The target is acylphosphatase from Lactobacillaceae.

Target sequence: MAQTAVLLTAHGRVQGVGFRYSTYQLAVRHHIYGFARNNADGTVTILAQGSTGMVNTFIEAIKKSPNSWAHVTQLEQTKQAIQPLKKFDIY

Starting antibody Fv, numbered sequentially along each chain: VH: QVQLVQSGAEVKKPGASVKVSCKASGYTFTKFLMHWVRQAPGQGLEWMGYISPKDGDTKYNEKFKGKATMTSDTSASTAYMELSSLRSDDTAVYYCARHDSDDRLSLGYWGQGTTVTVSS VL: DIVMTQSPSTLSASVGDRVTITCKASQSIDYYLAWYQQKPGKAPKLLISDASSLQSGVPSRFSGSGSGTEFTLTISSLQPDDFATYFCQQYYDSPLTFGQGTKLEIK

Co-folded model of the target and the binder:
Amino acid sequence: MAQTAVLLTAHGRVQGVGFRYSTYQLAVRHHIYGFARNNADGTVTILAQGSTGMVNTFIEAIKKSPNSWAHVTQLEQTKQAIQPLKKFDIY
Amino acid sequence: QVQLVQSGAEVKKPGASVKVSCKASGYTFTKFLMHWVRQAPGQGLEWMGYISPKDGDTKYNEKFKGKATMTSDTSASTAYMELSSLRSDDTAVYYCARHDSDDRLSLGYWGQGTTVTVSS
Amino acid sequence: DIVMTQSPSTLSASVGDRVTITCKASQSIDYYLAWYQQKPGKAPKLLISDASSLQSGVPSRFSGSGSGTEFTLTISSLQPDDFATYFCQQYYDSPLTFGQGTKLEIK
């Protein structure tokens, strides 16, 4: 299966609402490797690596907000090089 | 240390309104939702809703739509809840509360409560 | 709305007793359940998050268990400071809902 890696920047109500943990749960479900990191400017950076189909499904779930408390207003995407990742971390 | 300090007790007549404040300190005010919880005398806890200081968005428990209006002032790190058209059954203690952490959504921080008494 | 039902409503016990309070949810809430202690004239105090995670500074005689629809709070050896009202609360979905409370009284 083709692999892809994408760096995402989530904007909106994405801190203080369990967003990183819900993102982690989605990542485990879809076999996504990478991380979710809170940024000082109130955004969240997400690295998502996995099969292209699973990464696309993951991105669509994030766009729709992964829990009822979060509200994603924009999701920037940048393709990344594949890395030897083994897990999905929260920072 | 995270602190939520609420405005003082209020005594009001039926038909009046009241605005309760909740001043936050010790964290980035816009990072977390502010919840409001009411407790009528001798009764349990009822969630009233929240405001997001980041974007001003609100969610109300349907029971309190039209009764409560939640606002915030980010420059003062303060959340407000206004109760309109007060009735005697609005007599209660009103708490503001915040999530425990970014990822743990239990209510870890509470204001001291504001007693609102509505009597004729 | 997710209805949270506590039992018993009132519990009389003596210092040293083992006490169990039960909370049932009307639908699965996974593990998104908190326990609070409230004393007269005070705000609720968070004891346990995520069904079983003890908050910092809370004595180890408190424990929580359960998932899905049925949860318990246990106090292994009741102390004088533990006489209070206890509430469960779900944060799985909006609206947030609390159990009706369990008043723990000295026997």

All structures and outcomes here are computed predictions, not measurements.

## Candidate 1

The predicted affinity conferred by heavy-chain D102S/light-chain D93N falls far below that of the starting design, which remains the current lead. Heavy-chain D102, in CDR-H3, forms a salt bridge with target R20 and hydrogen bonds with target N38 and the G16 and G18 backbone. Light-chain D93, in CDR-L3, hydrogen-bonds to target S68. The edited antibody cannot be placed reliably. Losing the salt bridge is a plausible cause, but the edits are not separated.

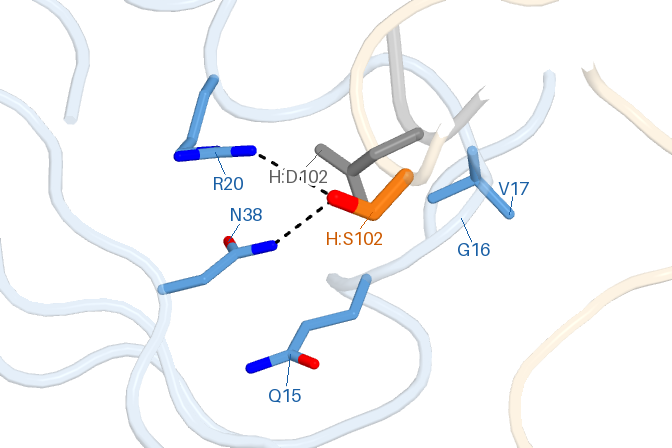
Heavy-chain D102S, with the old side chain gray, the new one orange, and target Q15, G16, V17, R20 and N38 blue. The close-ups each come from a single predicted structure, whose polar contacts are dashed; the discussion ignores those that don't recur across predictions.

## Candidate 2

The predicted effect of light-chain D93S on binding is essentially null. Serine gives up the hydrogen bond to target S68 and finds no lasting partner, so that bond appears dispensable. The current lead keeps D93.

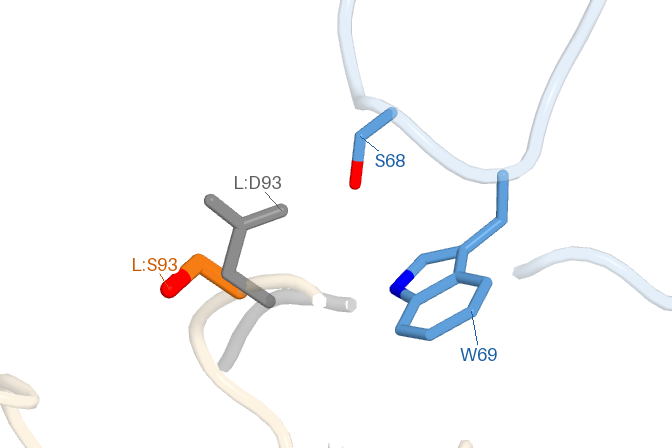
Light-chain D93S with target S68 and W69.

## Candidate 3

In the heavy-chain S101G/light-chain L96I variant, modelled recognition of the target improves over the current lead. Heavy-chain position 101, in CDR-H3, only grazes target G16 before and after. In CDR-L3, isoleucine rests against target W69 as leucine did, and heavy-chain L33 now reaches that ring too. Glycine's backbone freedom or isoleucine's shape might improve the fit, though neither can be credited alone. Both edits carry forward.

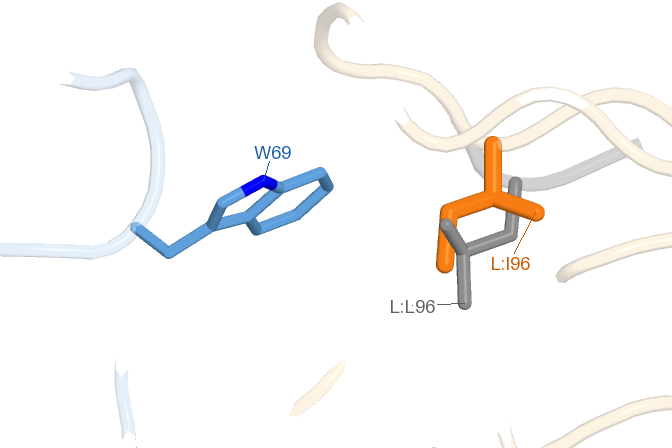
Light-chain L96I with target W69.

## Candidate 4

The computed verdict on light-chain Y92E is improved binding. This CDR-L3 position has only marginal contact with target S68, whether aromatic or acidic, so the contacts do not explain the gain. The edit joins the current lead.

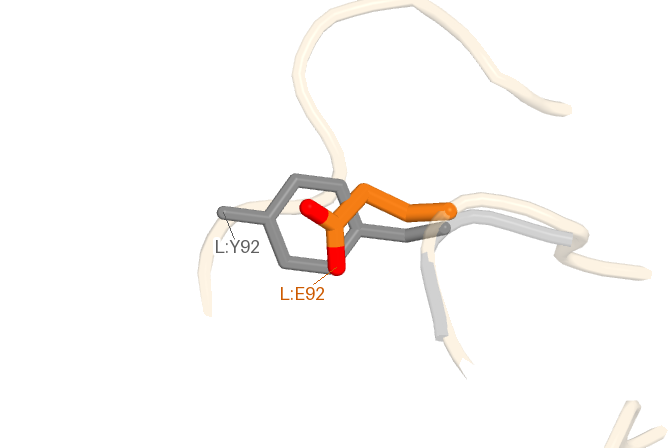
Light-chain Y92E, with no target residue near enough to draw.

## Candidate 5

The expected affinity with heavy-chain D102T/D103W trails that of the current lead by a wide margin. Both CDR-H3 aspartates form salt bridges with target R20, and D103 also hydrogen-bonds to the backbone of target Y21. Their replacement yields no dependable model of the complex. Lost negative charge, added bulk or both may be responsible.

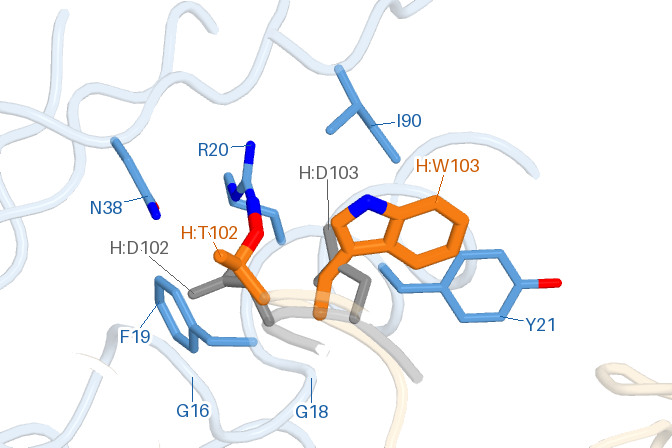
Heavy-chain D102T/D103W with target G16, G18, F19, R20, Y21, N38 and I90.

## Candidate 6

Heavy-chain L105G has a strongly unfavorable predicted effect on binding. This CDR-H3 leucine lies against target V17, G18 and W69, and with glycine the binding arrangement becomes uncertain. That largely nonpolar patch probably needs a hydrophobic side chain to cover it.

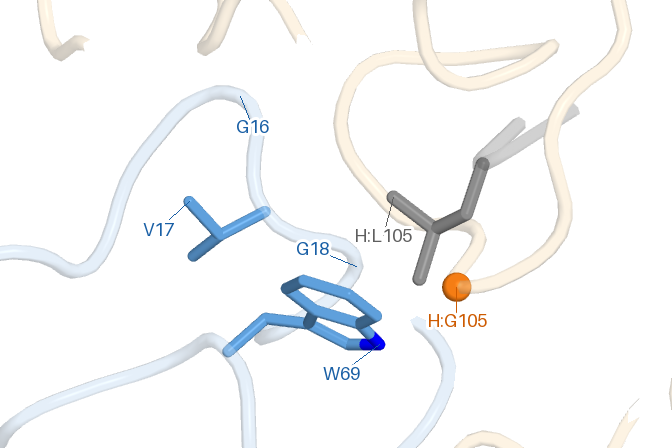
Heavy-chain L105G with target G16, V17, G18 and W69.

## Candidate 7

In the heavy-chain Y50W variant, predicted recognition is about equal to that of the current lead. The new CDR-H2 ring still lies against target R13 and W69 but lacks tyrosine's hydrogen bond to R13. Heavy-chain H35 and H99 gain contact with target W69, and heavy-chain D103 with target G18. Meanwhile, heavy-chain L33 loses target R13, and light-chain D93 and S94 lose target S68 and W69, respectively. These changes seem to cancel, and Y50 stays.

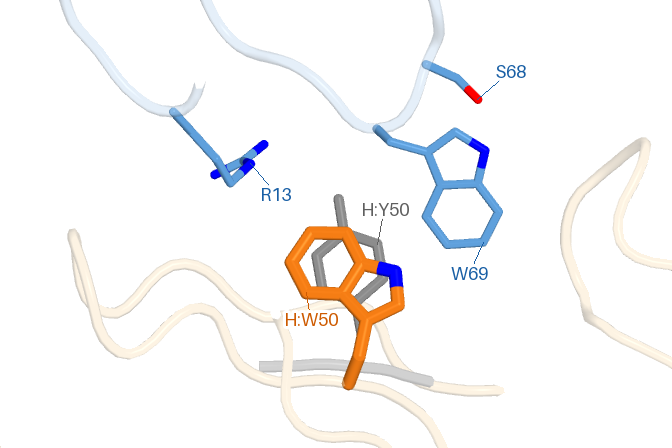
Heavy-chain Y50W with target R13, S68 and W69.

## Candidate 8

The modelled verdict on heavy-chain F32P/D57R is greatly reduced binding. In CDR-H1, proline hardly reaches target G16, which phenylalanine covered. In CDR-H2, arginine replaces a salt bridge to target R13 with faint contact to R13 and H71. Heavy-chain H99 and D103 also lose hydrogen bonds to the target backbone. Charge repulsion and a proline-distorted loop could each contribute.

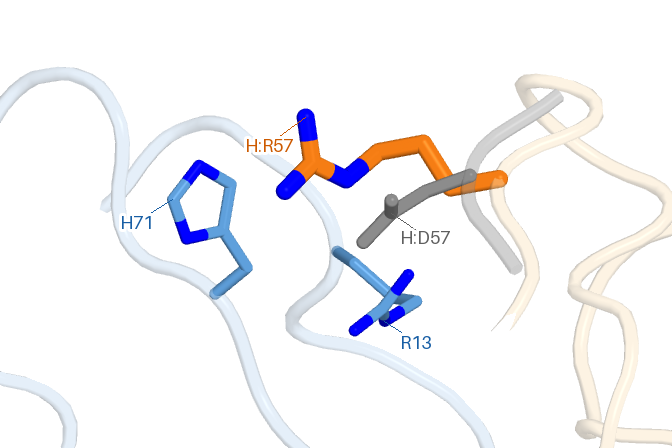
Heavy-chain D57R with target R13 and H71.

## Candidate 9

The predicted affinity conferred by light-chain D30N roughly equals that of the current lead. The CDR-L1 aspartate only brushes target Q25, and asparagine makes no persistent contact. This peripheral charge seems to matter little, and the edit is not kept.

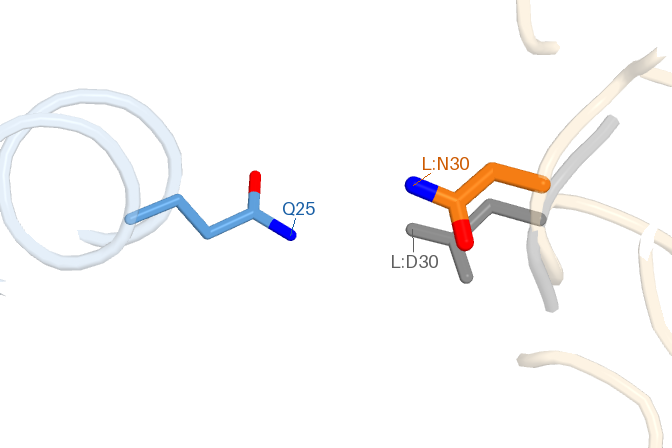
Light-chain D30N with target Q25.

## Candidate 10

For heavy-chain K31V, the computed effect on binding is unfavorable. Both residues sit against target Q15 from CDR-H1, so no lost contact accounts for the decline. Long, flexible lysine may suit this polar neighbor better than short, branched valine.

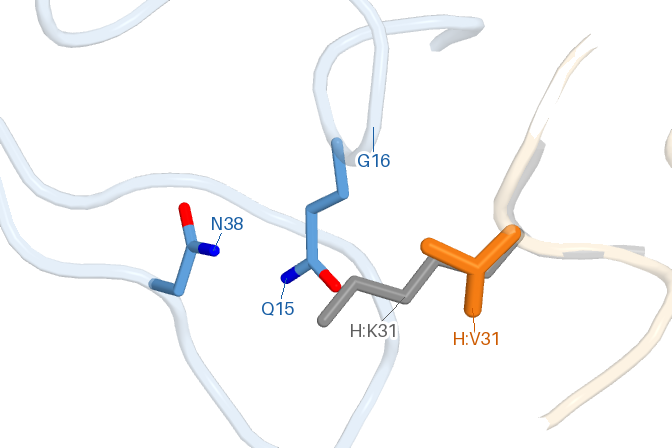
Heavy-chain K31V with target Q15, G16 and N38.

## Candidate 11

With heavy-chain S52L, predicted recognition is far poorer than in the current lead. The small CDR-H2 serine lies just at the edge of target R13, while leucine leaves the complex without a trustworthy structure. A larger side chain may crowd the arginine's site, so a light contact need not mean spare room.

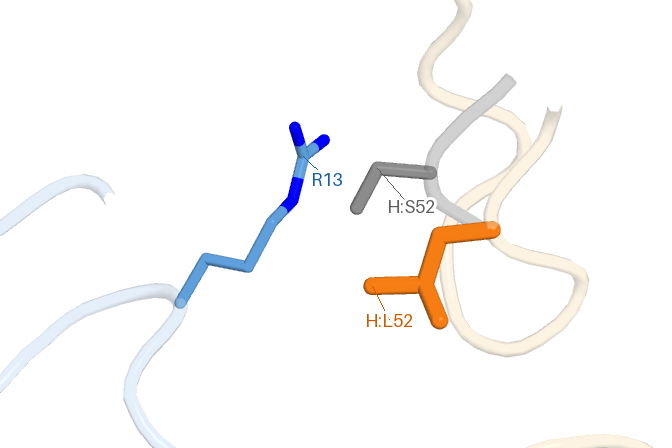
Heavy-chain S52L with target R13.

## Candidate 12

The verdict on heavy-chain D57Y is sharply reduced predicted binding. Tyrosine lies against target R13 but cannot reproduce aspartate's salt bridge. Heavy-chain Y50 loses its hydrogen bond to R13, heavy-chain L33 its contact with R13, and heavy-chain K31 its contact with target Q15. The charge pair may help organize its surroundings.

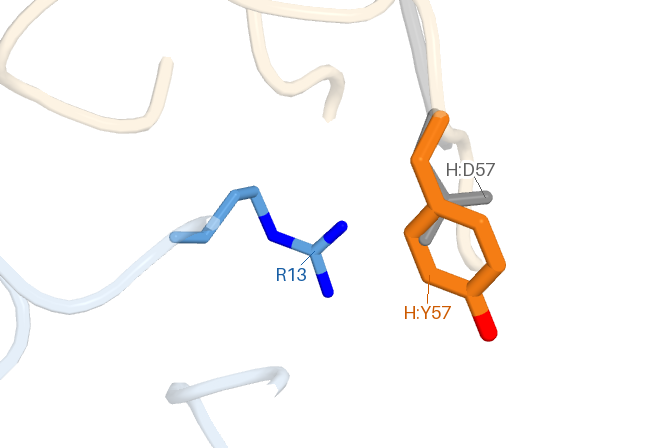
Heavy-chain D57Y with target R13.

## Candidate 13

The modelled affinity conferred by heavy-chain D57W falls far short of the current lead's. Again a ring meets target R13 in place of the salt bridge, while heavy-chain Y50 loses its hydrogen bond and heavy-chain K31 parts from target Q15. Aromatic surface appears to be a poor substitute for negative charge here.

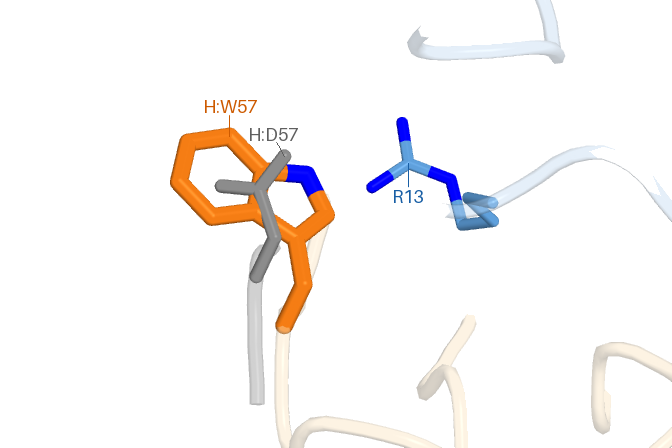
Heavy-chain D57W with target R13.

## Candidate 14

The expected effect of light-chain Y31W/D93W on binding is highly unfavorable. In the current lead, Y31 of CDR-L1 hydrogen-bonds to target Y21 and Q25. Tryptophan keeps the Y21 bond but merely rests against Q25. Light-chain W93 loses the bond to target S68, light-chain S94 leaves target W69, and heavy-chain K31 leaves target Q15. Since D93S is tolerated, added bulk or the change at position 31 is a likelier cause than the missing S68 bond.

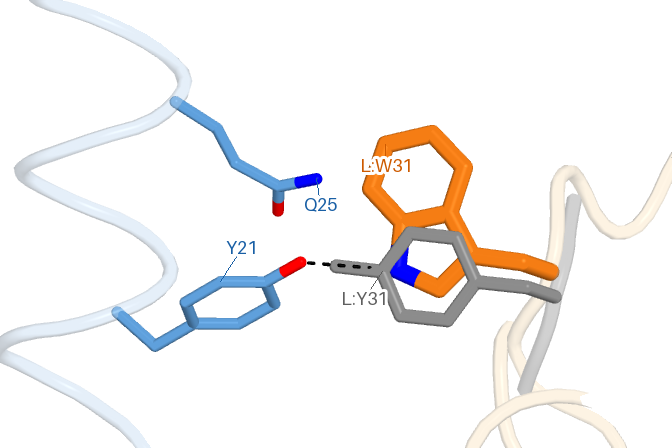
Light-chain Y31W with target Y21 and Q25.

## Candidate 15

In the light-chain Y32L variant, computed recognition is much the same as in the current lead. Leucine drops the CDR-L1 tyrosine's hydrogen bond to target Q25 and forms no stable replacement, suggesting that this bond adds little. Y32 is retained.

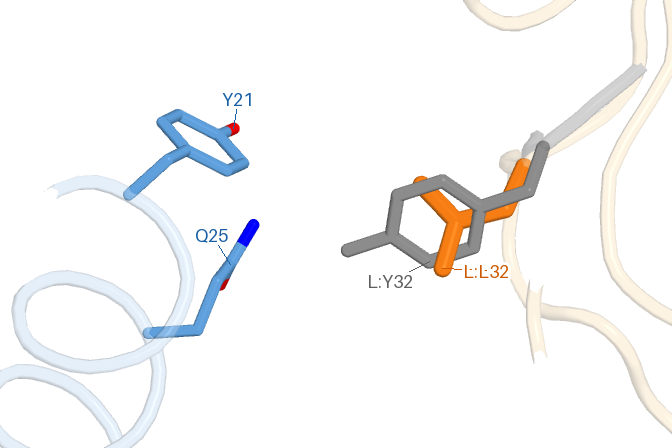
Light-chain Y32L with target Y21 and Q25.

## Candidate 16

The predicted verdict on heavy-chain D57I/light-chain S94D is much weaker binding. Isoleucine loses the salt bridge and scarcely meets target R13, while the new CDR-L3 aspartate contacts target W69 as serine did. The result fits the other losses of heavy-chain D57, although placing a charge beside W69 may also cost something.

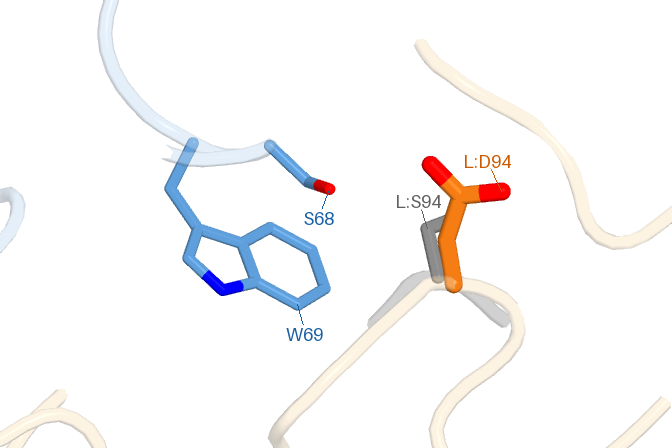
Light-chain S94D with target S68 and W69.

## Candidate 17

The predicted affinity conferred by heavy-chain H99F far exceeds that of the current lead. The CDR-H3 histidine hydrogen-bonds to the backbone of target G16, whereas phenylalanine settles against target W69. Light-chain Y31 also loses its bond to target Q25. Fuller nonpolar burial of W69 plausibly outweighs these polar losses, and the edit is kept.

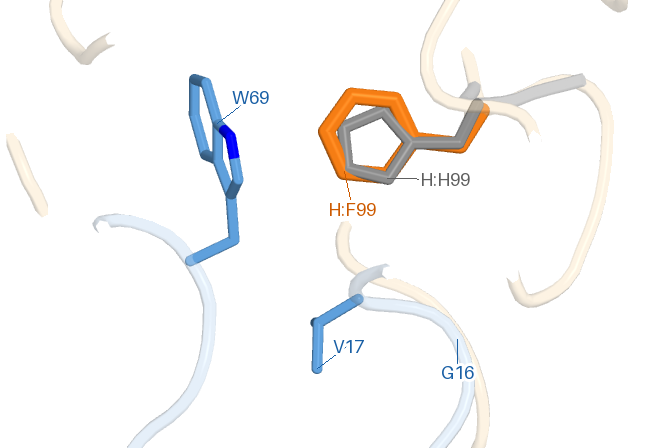
Heavy-chain H99F with target G16, V17 and W69.

## What the target favors

The best design combines heavy-chain H99F/S101G with light-chain Y92E/L96I and is predicted to bind far better than the start.

Final sequence: VH: QVQLVQSGAEVKKPGASVKVSCKASGYTFTKFLMHWVRQAPGQGLEWMGYISPKDGDTKYNEKFKGKATMTSDTSASTAYMELSSLRSDDTAVYYCARFDGDDRLSLGYWGQGTTVTVSS VL: DIVMTQSPSTLSASVGDRVTITCKASQSIDYYLAWYQQKPGKAPKLLISDASSLQSGVPSRFSGSGSGTEFTLTISSLQPDDFATYFCQQYEDSPITFGQGTKLEIK

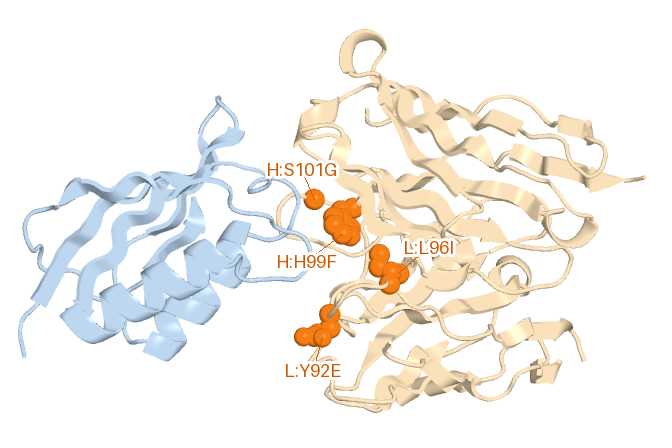
The final complex, with the target pale blue, the binder pale orange and side chains that differ from the start as orange spheres.

The predictions favor acidic partners for the target's interface arginines. Heavy-chain D57 pairs with target R13, flanked by a small residue at heavy-chain 52 and an aromatic one at 50. Heavy-chain D102 and D103 pair with target R20, although the evidence for them comes only from combined edits.

Around target W69, the predictions favor hydrophobic side chains, especially heavy-chain F99 and L105. Light-chain I96 is supported only together with heavy-chain G101. Light-chain E92 and heavy-chain K31 are also preferred, for reasons the contacts leave open.

The hydrogen bonds from light-chain Y32 and D93 each appear expendable. The models advise against removing the acids that face the arginines, putting bulk at heavy-chain 52, stripping the side chain from heavy-chain 105, or placing tryptophans at light-chain 31 and 93 together.